# Fitting a nanobody to the helical face of DafA

The surface this nanobody covers on DafA, a protein from Desulfovibrionaceae, is mostly helical, with a short loop and a hydrophobic patch bordered by charged side chains.

Target sequence, possibly a single domain: MEIKHIVIAGSLPARSERLSLAQVQELTGLDSAVVGELIELGWITPERTTSEAFLFRSRDVYRLRKLDRIKRDFELPLLGASIVVDLLERIEYLEGKVNELHRLL

Starting nanobody: QWQLVESGGGLVQAGGSLRLSCTASGFTISNFLAGWYRQTAGNEREWVAFIAPFGFADYADSVKGRFTISRDNAKNTVYLQMNSLKPEDTAVYYCATLDIRSDGSPAYWGQGTPVTVSS

A model of the two together, with the target as the first chain:
């Protein structure tokens, strides 16, 4: 009988999934004006469909959730919060590279 | 227990300078995002400056060129050097920190230090 029931935690989309603006707002809680401003700043670069709708990547959701937390909890303006998220991503990337090197050694 | 204590506020003439200090106890402030904010009565708190763990710093437009945020790891302290002060800089100044690597740790706020700039 053993049916392995792997509970896949989280509501985050699959890496290759494309998401509408409505789905992004549901997953992040951000309104369209904030998302629009981040697009104008070039901080996120969604694809456009032939019907002029935006398609976002799952990575965009992850970044937007971090940004919302930092903006809300630290009371930074939107641009400042976006810079902090960029710095955090750089830190995470470098820590990942260090972990890879440790496994090879 | 974690604490942030601001000091260095006071009364200063326009054109003068003050250095505010924010000293942490119970944690290492250099590992955190740190910032200065200010608030006048009846208004929302306004962001002034922040400094990131690796030393990147940024400022509100109203203080750029006059204020400098810095960190002294040996003293576990973040500073705000305020030069060329104006009467509109009068406010209670708050220090805050955030652990950007932790997903849920709240921001930590100091009690505030009043600054008055007279004409």

All structures and effects on binding here are a model's presumably reasonable guesses, computed rather than measured. Numbering runs sequentially along each chain and follows no antibody scheme. Each trial mutates the best design so far, initially the starting nanobody, whose three variable loops are called CDR1, CDR2 and CDR3.

## Trial 1: p.Gly35Lys, p.Arg101Tyr, p.Ser102Ala

In CDR1, Gly35 grazes DafA's Phe74. In CDR3, Arg101 forms a salt bridge with target Glu95, and Ser102 makes a backbone hydrogen bond to target Arg69. What happens when all three change?

Prediction: The mutations are very harmful, and no reliable binding pose emerges. Crowding by lysine or loss of the salt bridge could be responsible.

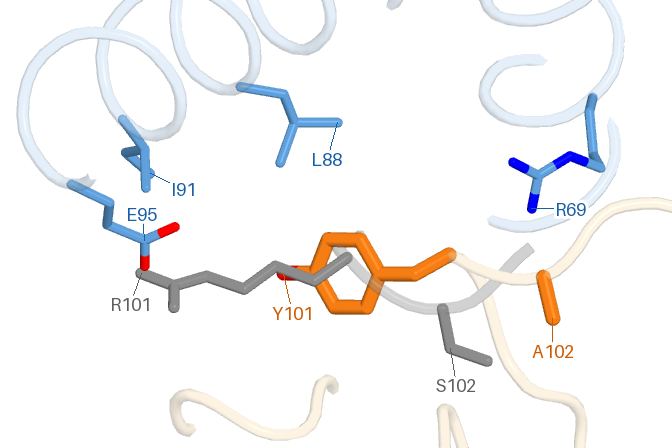
Binder p.Arg101Tyr and p.Ser102Ala beside target Arg69 and Glu95, with old side chains gray, new ones orange and target residues blue. Dashes in these pictures mark polar contacts in a single prediction; the text counts only contacts that most of the models share.

## Trial 2: p.Phe50His, p.Phe54Tyr

In CDR2, Phe50 rests against target Leu76 and Val84, and Phe54 against target Ile91. How do more polar rings fare here?

Prediction: The variant binds far worse in the model, which cannot place it with confidence. Burying polar groups against hydrocarbon side chains is a plausible cost.

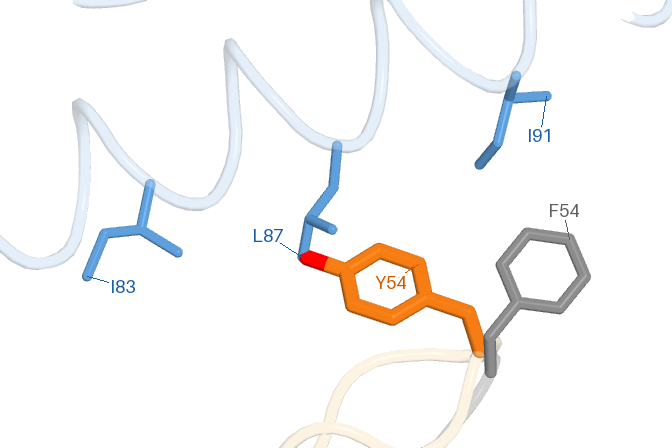
Binder p.Phe54Tyr, overlaid on the earlier pose, near target Ile83, Leu87 and Ile91.

## Trial 3: p.Leu33Ala, p.Arg101Leu

CDR1's Leu33 touches target Phe74 and Val84, while binder Arg101 pairs with target Glu95. What if the first shrinks and the second loses its charge?

Prediction: The calculation strongly disfavors the pair and leaves the pose uncertain. Hydrophobic contact and charge pairing probably both suffer.

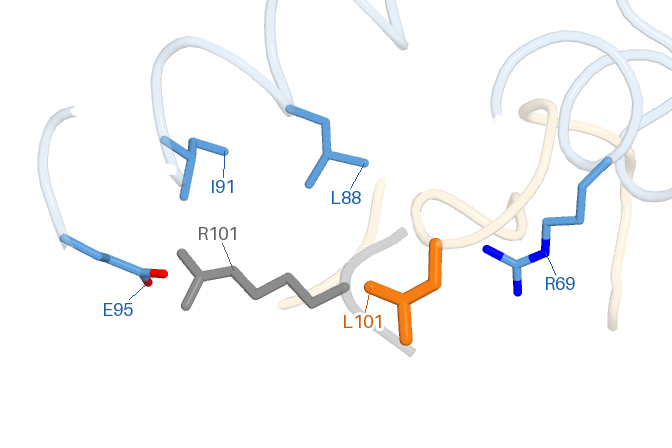
Binder p.Arg101Leu, overlaid on the earlier pose, near target Leu88, Ile91 and Glu95.

## Trial 4: p.Gly35Glu, p.Ser102Asp

Binder Gly35 skims target Phe74, and the backbone of binder Ser102 bonds to target Arg69. What do two acids do here?

Prediction: They are highly damaging, with no dependable pose. As with lysine earlier, a long charged side chain at position 35 may not fit beside the target's ring.

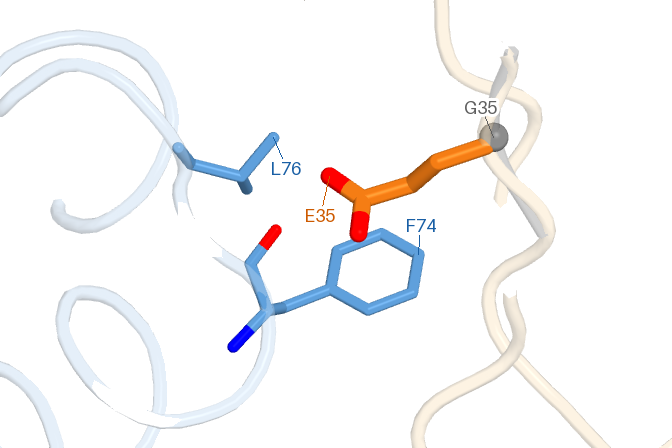
Binder p.Gly35Glu, overlaid on the earlier pose, near target Phe74 and Leu76.

## Trial 5: p.Gly104Glu, p.Pro106Gly

In CDR3, Gly104 brushes target Arg69, and Pro106 has no lasting partner. Does replacing these backbone-shaping residues matter?

Prediction: The mutations are harmless but bring no clear gain, so they are not kept. Glu104 makes no consistent contact and Gly106 only grazes target Asp73, suggesting that both positions are peripheral.

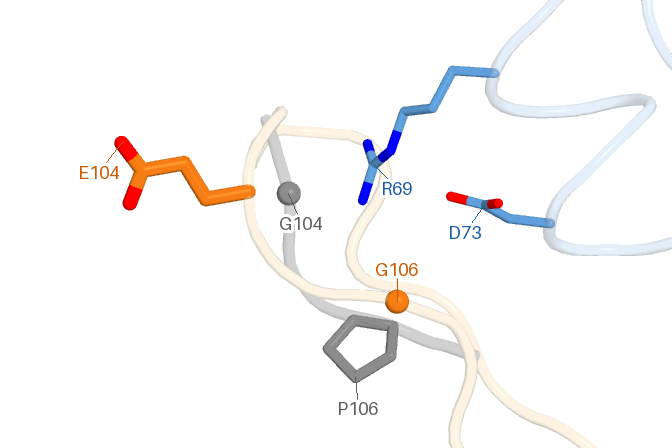
Binder p.Gly104Glu and p.Pro106Gly near target Arg69 and Asp73.

## Trial 6: p.Phe50Glu, p.Ile100Pro

Binder Phe50 covers target Leu76 and Val84, and CDR3's Ile100 meets the same valine. How do an acid and a proline compare?

Prediction: They are far inferior by the score, and no convincing complex forms. Glutamate would put charge on a nonpolar surface, while proline may distort the loop.

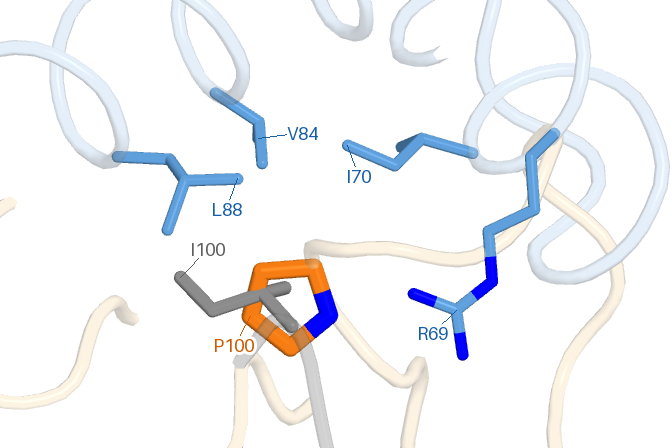
Binder p.Ile100Pro, overlaid on the earlier pose, near target Ile70, Val84 and Leu88.

## Trial 7: p.Ser105Thr, p.Ala107Trp

In CDR3, Ser105 makes a backbone hydrogen bond to target Arg69, and Ala107 lightly touches target Asp73 and Phe74. What does added bulk do?

Prediction: It is very harmful, leaving the binder's placement unresolved. Tryptophan may be too large, or threonine's branch may bend the loop.

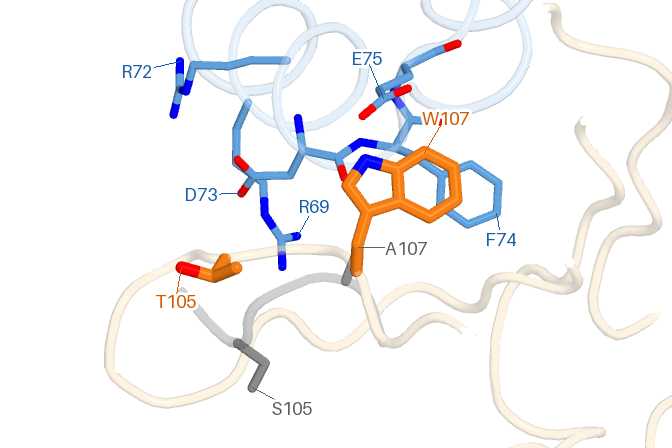
Binder p.Ser105Thr and p.Ala107Trp, overlaid on the earlier pose, near target Arg69, Asp73 and Phe74.

## Trial 8: p.Ala34Tyr, p.Phe54Trp, p.Ala107Asn

CDR1's Ala34 and CDR3's Ala107 just reach target Phe74, while binder Phe54 lies against target Ile91. What if all three grow?

Prediction: The variant is strongly disfavored and has no trustworthy pose. Position 34 usually faces a nanobody's core, so tyrosine might disturb the fold, though no mutation is tested alone.

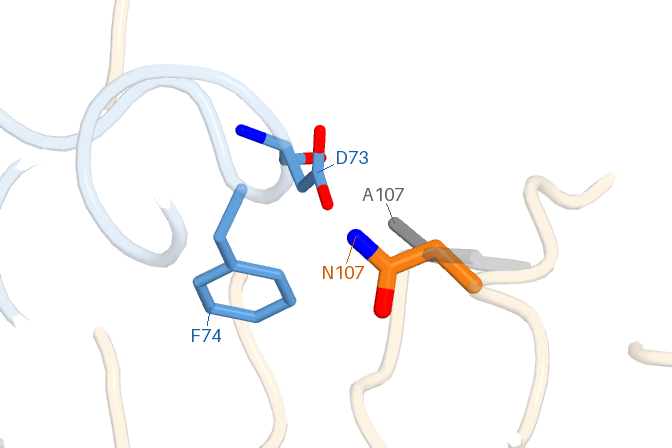
Binder p.Ala107Asn, overlaid on the earlier pose, near target Asp73 and Phe74.

## Trial 9: p.Thr97Phe, p.Ser102Asn

In CDR3, Thr97 grazes target Phe74, and Ser102 bonds through its backbone to target Arg69. How do a ring and an amide fare?

Prediction: The pair is helpful, and this variant becomes the best design so far. Both positions keep their old contacts, which do not explain the gain. Elsewhere, binder Phe50 now reaches target Gly80, and binder Asp103 meets target Lys66 and makes a backbone hydrogen bond to target Arg69. The loop may therefore sit a little differently.

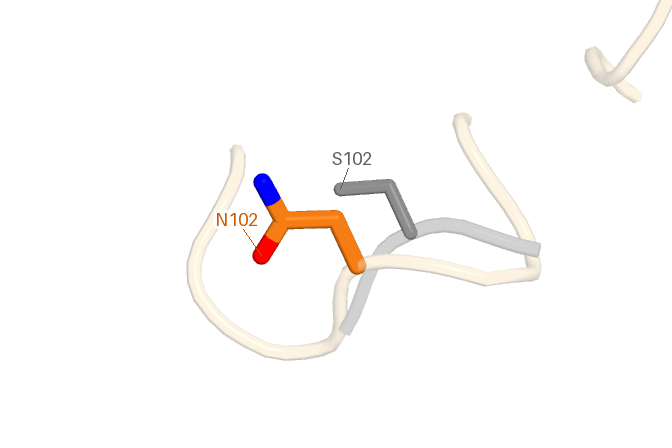
Binder p.Ser102Asn, with no target residue close enough to draw.

## Trial 10: p.Ala52Phe, p.Phe54Asn, p.Asp58Glu

In CDR2, Ala52 and Asp58 lack steady partners, while Phe54 now touches target Leu87 and Ile91. What if the ring moves to position 52 and the acid lengthens?

Prediction: The mutations are tolerated, with about the same result, and are not kept. Phe52 covers target Val84, Leu87 and Ile91, and Glu58 brushes target Ile83. However, Asn54 loses its hold, and binder Phe56 and Asp103 shed contacts, so gains and losses may cancel.

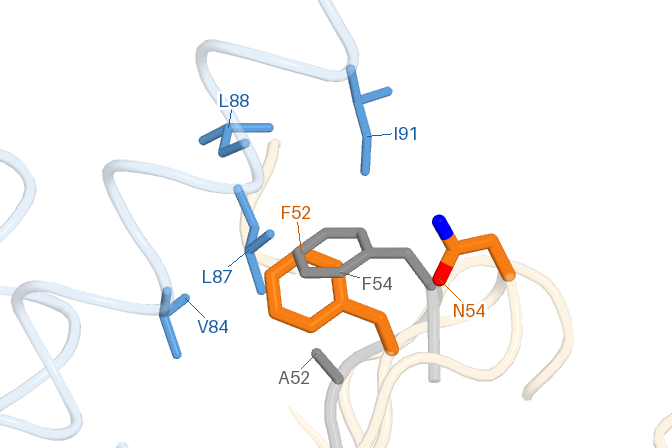
Binder p.Ala52Phe and p.Phe54Asn near target Val84, Leu87 and Ile91.

## Trial 11: p.Leu33Asp, p.Leu98Ile

Binder Leu33 and CDR3's Leu98 both press on target Phe74, with Leu98 also meeting target Arg69 and Ile70. What follows from charging one and reshaping the other?

Prediction: The variant is expected to bind worse. It adopts a different pose, in which Asp33 hydrogen-bonds to target Ser58 and Ile98 has no stable contact. The leucines may help hold the original orientation.

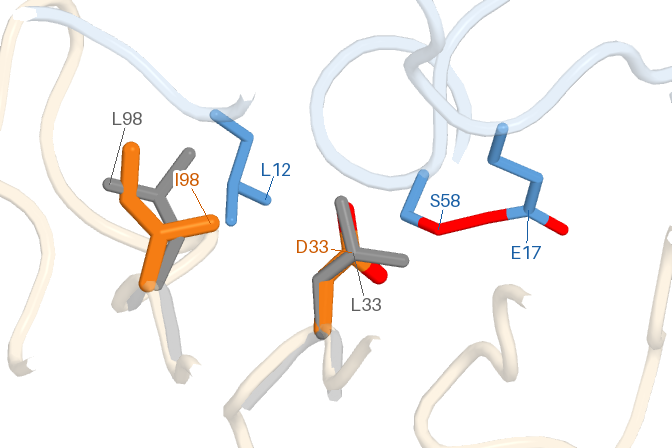
Binder p.Leu33Asp and p.Leu98Ile, with the old binder overlaid on the variant's pose, near target Leu12, Glu17 and Ser58.

## Trial 12: p.Leu33Arg, p.Leu98Val, p.Ile100Tyr

The same binder leucines flank target Phe74, while binder Ile100 now touches target Leu88 and makes a backbone hydrogen bond to target Lys66. How do arginine, valine and tyrosine compare?

Prediction: Together they are severely damaging, and no credible pose appears. Charge of either sign may be unwelcome at position 33, and valine may lack leucine's reach.

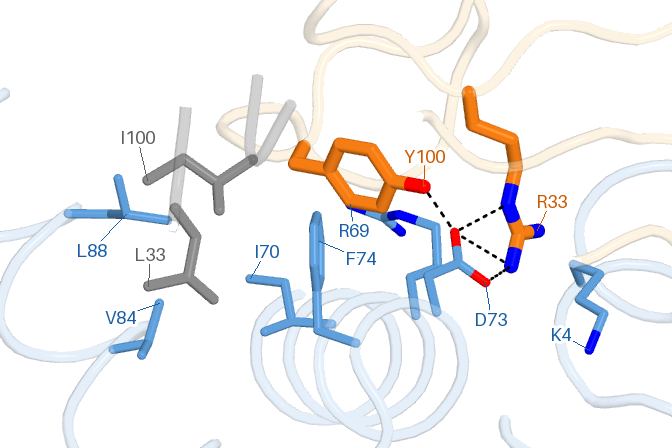
Binder p.Leu33Arg and p.Ile100Tyr near target Ile70, Phe74, Val84 and Leu88.

## Trial 13: p.Phe97Trp, p.Leu98Gln, p.Asp99Glu

Along CDR3, Phe97 skims target Phe74, Leu98 nestles among target Arg69, Ile70 and Phe74, and Asp99's backbone bonds to that arginine. What happens when this whole stretch changes?

Prediction: The variant is far inferior by the score, with its pose in doubt. A polar glutamine in leucine's largely hydrophobic niche is one likely cause.

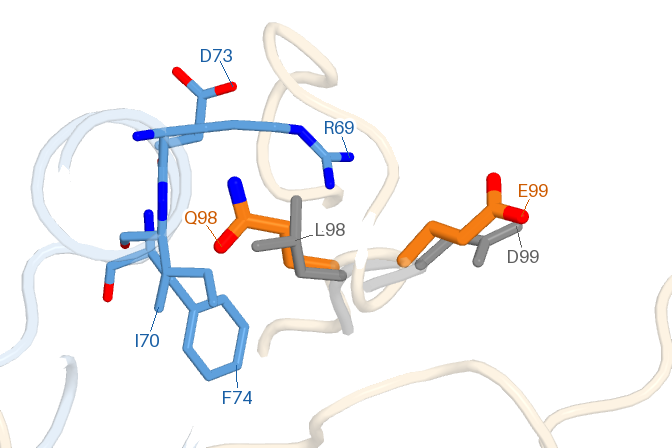
Binder p.Leu98Gln and p.Asp99Glu, overlaid on the earlier pose, near target Arg69, Ile70 and Phe74.

## Trial 14: p.Ala52Leu, p.Phe54Asn, p.Phe97Thr

On the binder, Ala52 has no regular partner, Phe54 covers target Leu87 and Ile91, and Phe97 grazes target Phe74. How does this exchange of large and small residues balance out?

Prediction: It is harmful. Leu52 reaches target Val84 and Leu87, and Asn54 touches that leucine, but neither covers target Ile91. This gap may contribute, along with contacts lost by binder Asp103 and Ser105.

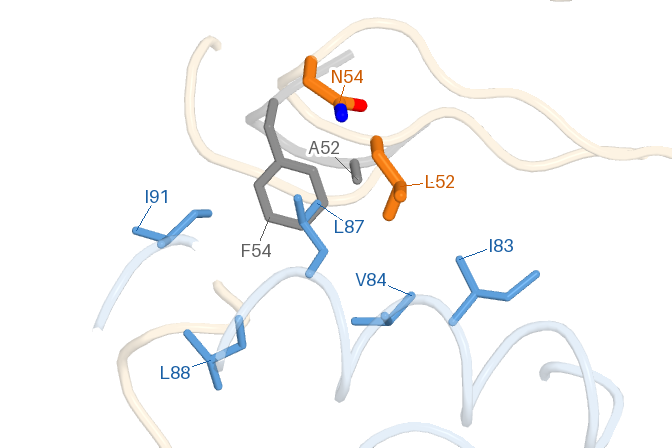
Binder p.Ala52Leu and p.Phe54Asn near target Val84, Leu87 and Ile91.

## Trial 15: p.Leu98Val, p.Ile100Leu, p.Asn102Ser

In CDR3, Leu98 meets target Arg69, Ile70 and Phe74, Ile100 meets target Lys66 and Leu88, and Asn102's backbone bonds to target Arg69. What do chemically similar replacements do?

Prediction: They are strongly disfavored, and the model settles on no firm pose. Side-chain shape may matter as much as hydrophobicity here, although the return to Ser102 could also contribute.

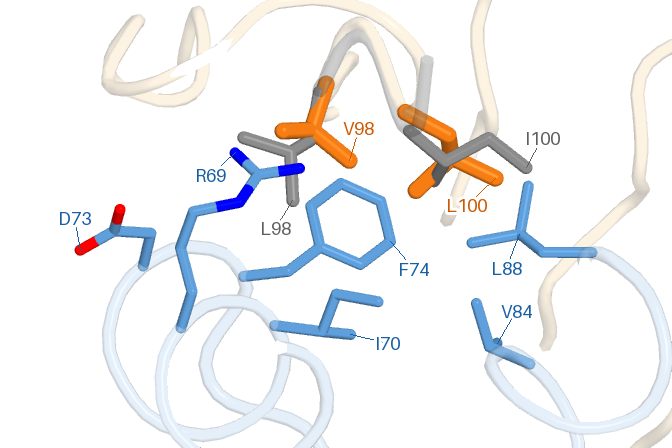
Binder p.Leu98Val and p.Ile100Leu near target Ile70, Phe74, Val84 and Leu88.

## Trial 16: p.Phe32Leu, p.Ala52Phe, p.Asp58Glu

CDR1's Phe32 and CDR2's Ala52 and Asp58 all lack consistent target contacts. What comes of changing them together?

Prediction: The combination is highly advantageous and becomes the best design so far. Phe52 spans target Val84, Leu87 and Ile91, Glu58 rests on target Ile83, and Leu32 still has no steady partner. Binder Ile100 gains target Ile70, although binder Asp103 and Ser105 lose hydrogen bonding to target Arg69.

Unlike trial 10, this variant keeps Phe54, suggesting that the two rings work together. A contribution from Leu32 cannot be excluded.

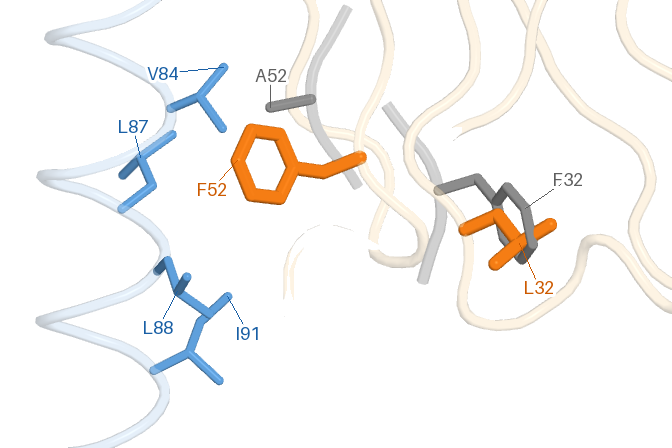
Binder p.Phe32Leu and p.Ala52Phe, shown with target Val84, Leu87 and Ile91.

## Trial 17: p.Phe52Leu, p.Phe97Thr, p.Asn102Ser

On the binder, Phe52 spans target Val84, Leu87 and Ile91, Phe97 brushes target Phe74, and Asn102's backbone bonds to target Arg69. What if the first becomes leucine and the others revert?

Prediction: Modelled binding is far worse. Leu52 retains only target Leu87, binder Glu58 leaves target Ile83, and binder Asp103 loses its salt bridge with target Arg69. Leucine probably covers the helix less well, while the reversions, whose own contacts are unchanged, may act through loop shape.

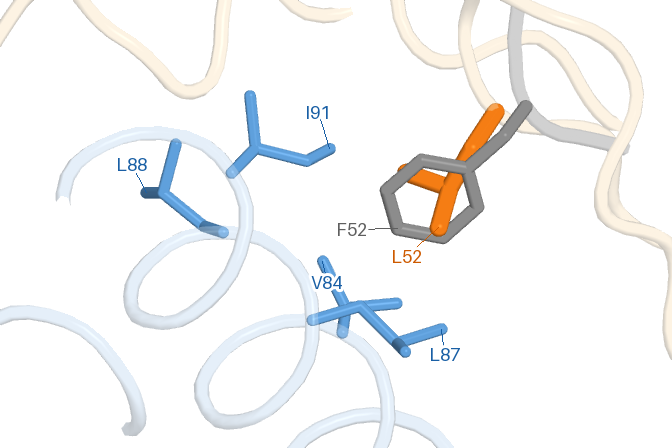
Binder p.Phe52Leu near target Val84, Leu87 and Ile91.

## Trial 18: p.Phe52Leu, p.Phe97Thr, p.Arg101Tyr

Binder Phe52 lies across target Val84, Leu87 and Ile91, binder Phe97 skims target Phe74, and binder Arg101 pairs with target Glu95. What if the first two lose their rings and the third gains one?

Prediction: The mutations are very damaging. Tyr101 trades the salt bridge for contact with target Leu88 and Ile91, and Leu52 again holds only target Leu87. Binder Asp103 and Ala107 gain contacts, but binder Leu33, Phe50 and Glu58 lose some, so poorer coverage of the helix may outweigh the gains.

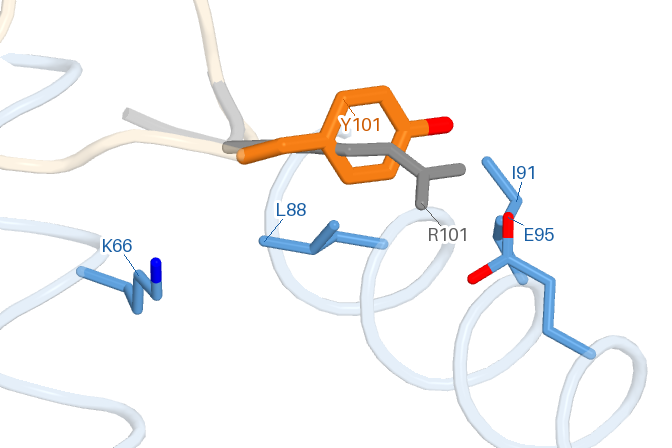
Binder p.Arg101Tyr near target Leu88, Ile91 and Glu95.

## The resulting design

The overall best comes from trial 16 and is predicted to bind far better than the start, with a confidently modelled interface. It carries p.Phe32Leu, p.Ala52Phe, p.Asp58Glu, p.Thr97Phe and p.Ser102Asn.

Final nanobody: QWQLVESGGGLVQAGGSLRLSCTASGFTISNLLAGWYRQTAGNEREWVAFIFPFGFAEYADSVKGRFTISRDNAKNTVYLQMNSLKPEDTAVYYCAFLDIRNDGSPAYWGQGTPVTVSS

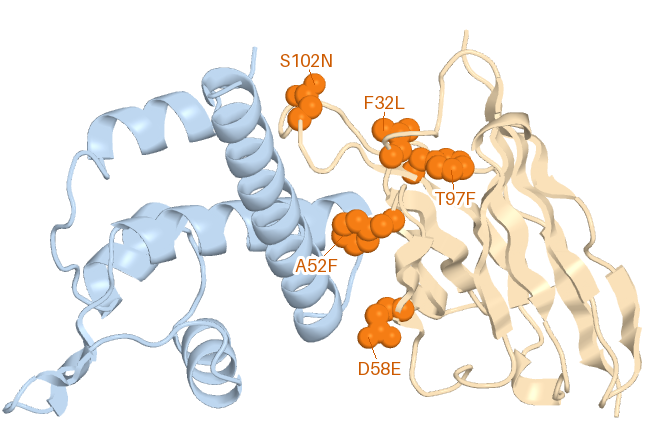
The whole final complex, with the target pale blue, the binder pale orange and side chains that differ from the start as orange spheres.

## What DafA wants from a binder

The predictions favor an aromatic CDR2, with phenylalanines at binder positions 50, 52, 54 and 56 covering target Leu76, Ile83, Val84, Leu87 and Ile91. They also favor binder Leu33 and Leu98 around target Phe74, and binder Ile100 against target Ile70, Val84 and Leu88. The nanobody's framework residues Tyr37, Trp47 and Trp109, never varied here, cover the target from Phe74 to Pro77.

At the rim, the favored design pairs charges: binder Arg101 with target Glu95, binder Arg45 with target Glu75, and binder Asp103 with target Lys66 and Arg69. The CDR3 backbone also bonds to that arginine, in a loop shape that binder Phe97 and Asn102 may jointly support.

The calculation disfavors variants with charged or polar residues at binder positions 33, 35, 50 and 98, extra bulk at 34 and 107, or any tested replacement of Leu98, Ile100 or Arg101. Because every trial combines mutations, these preferences for single positions remain inferences.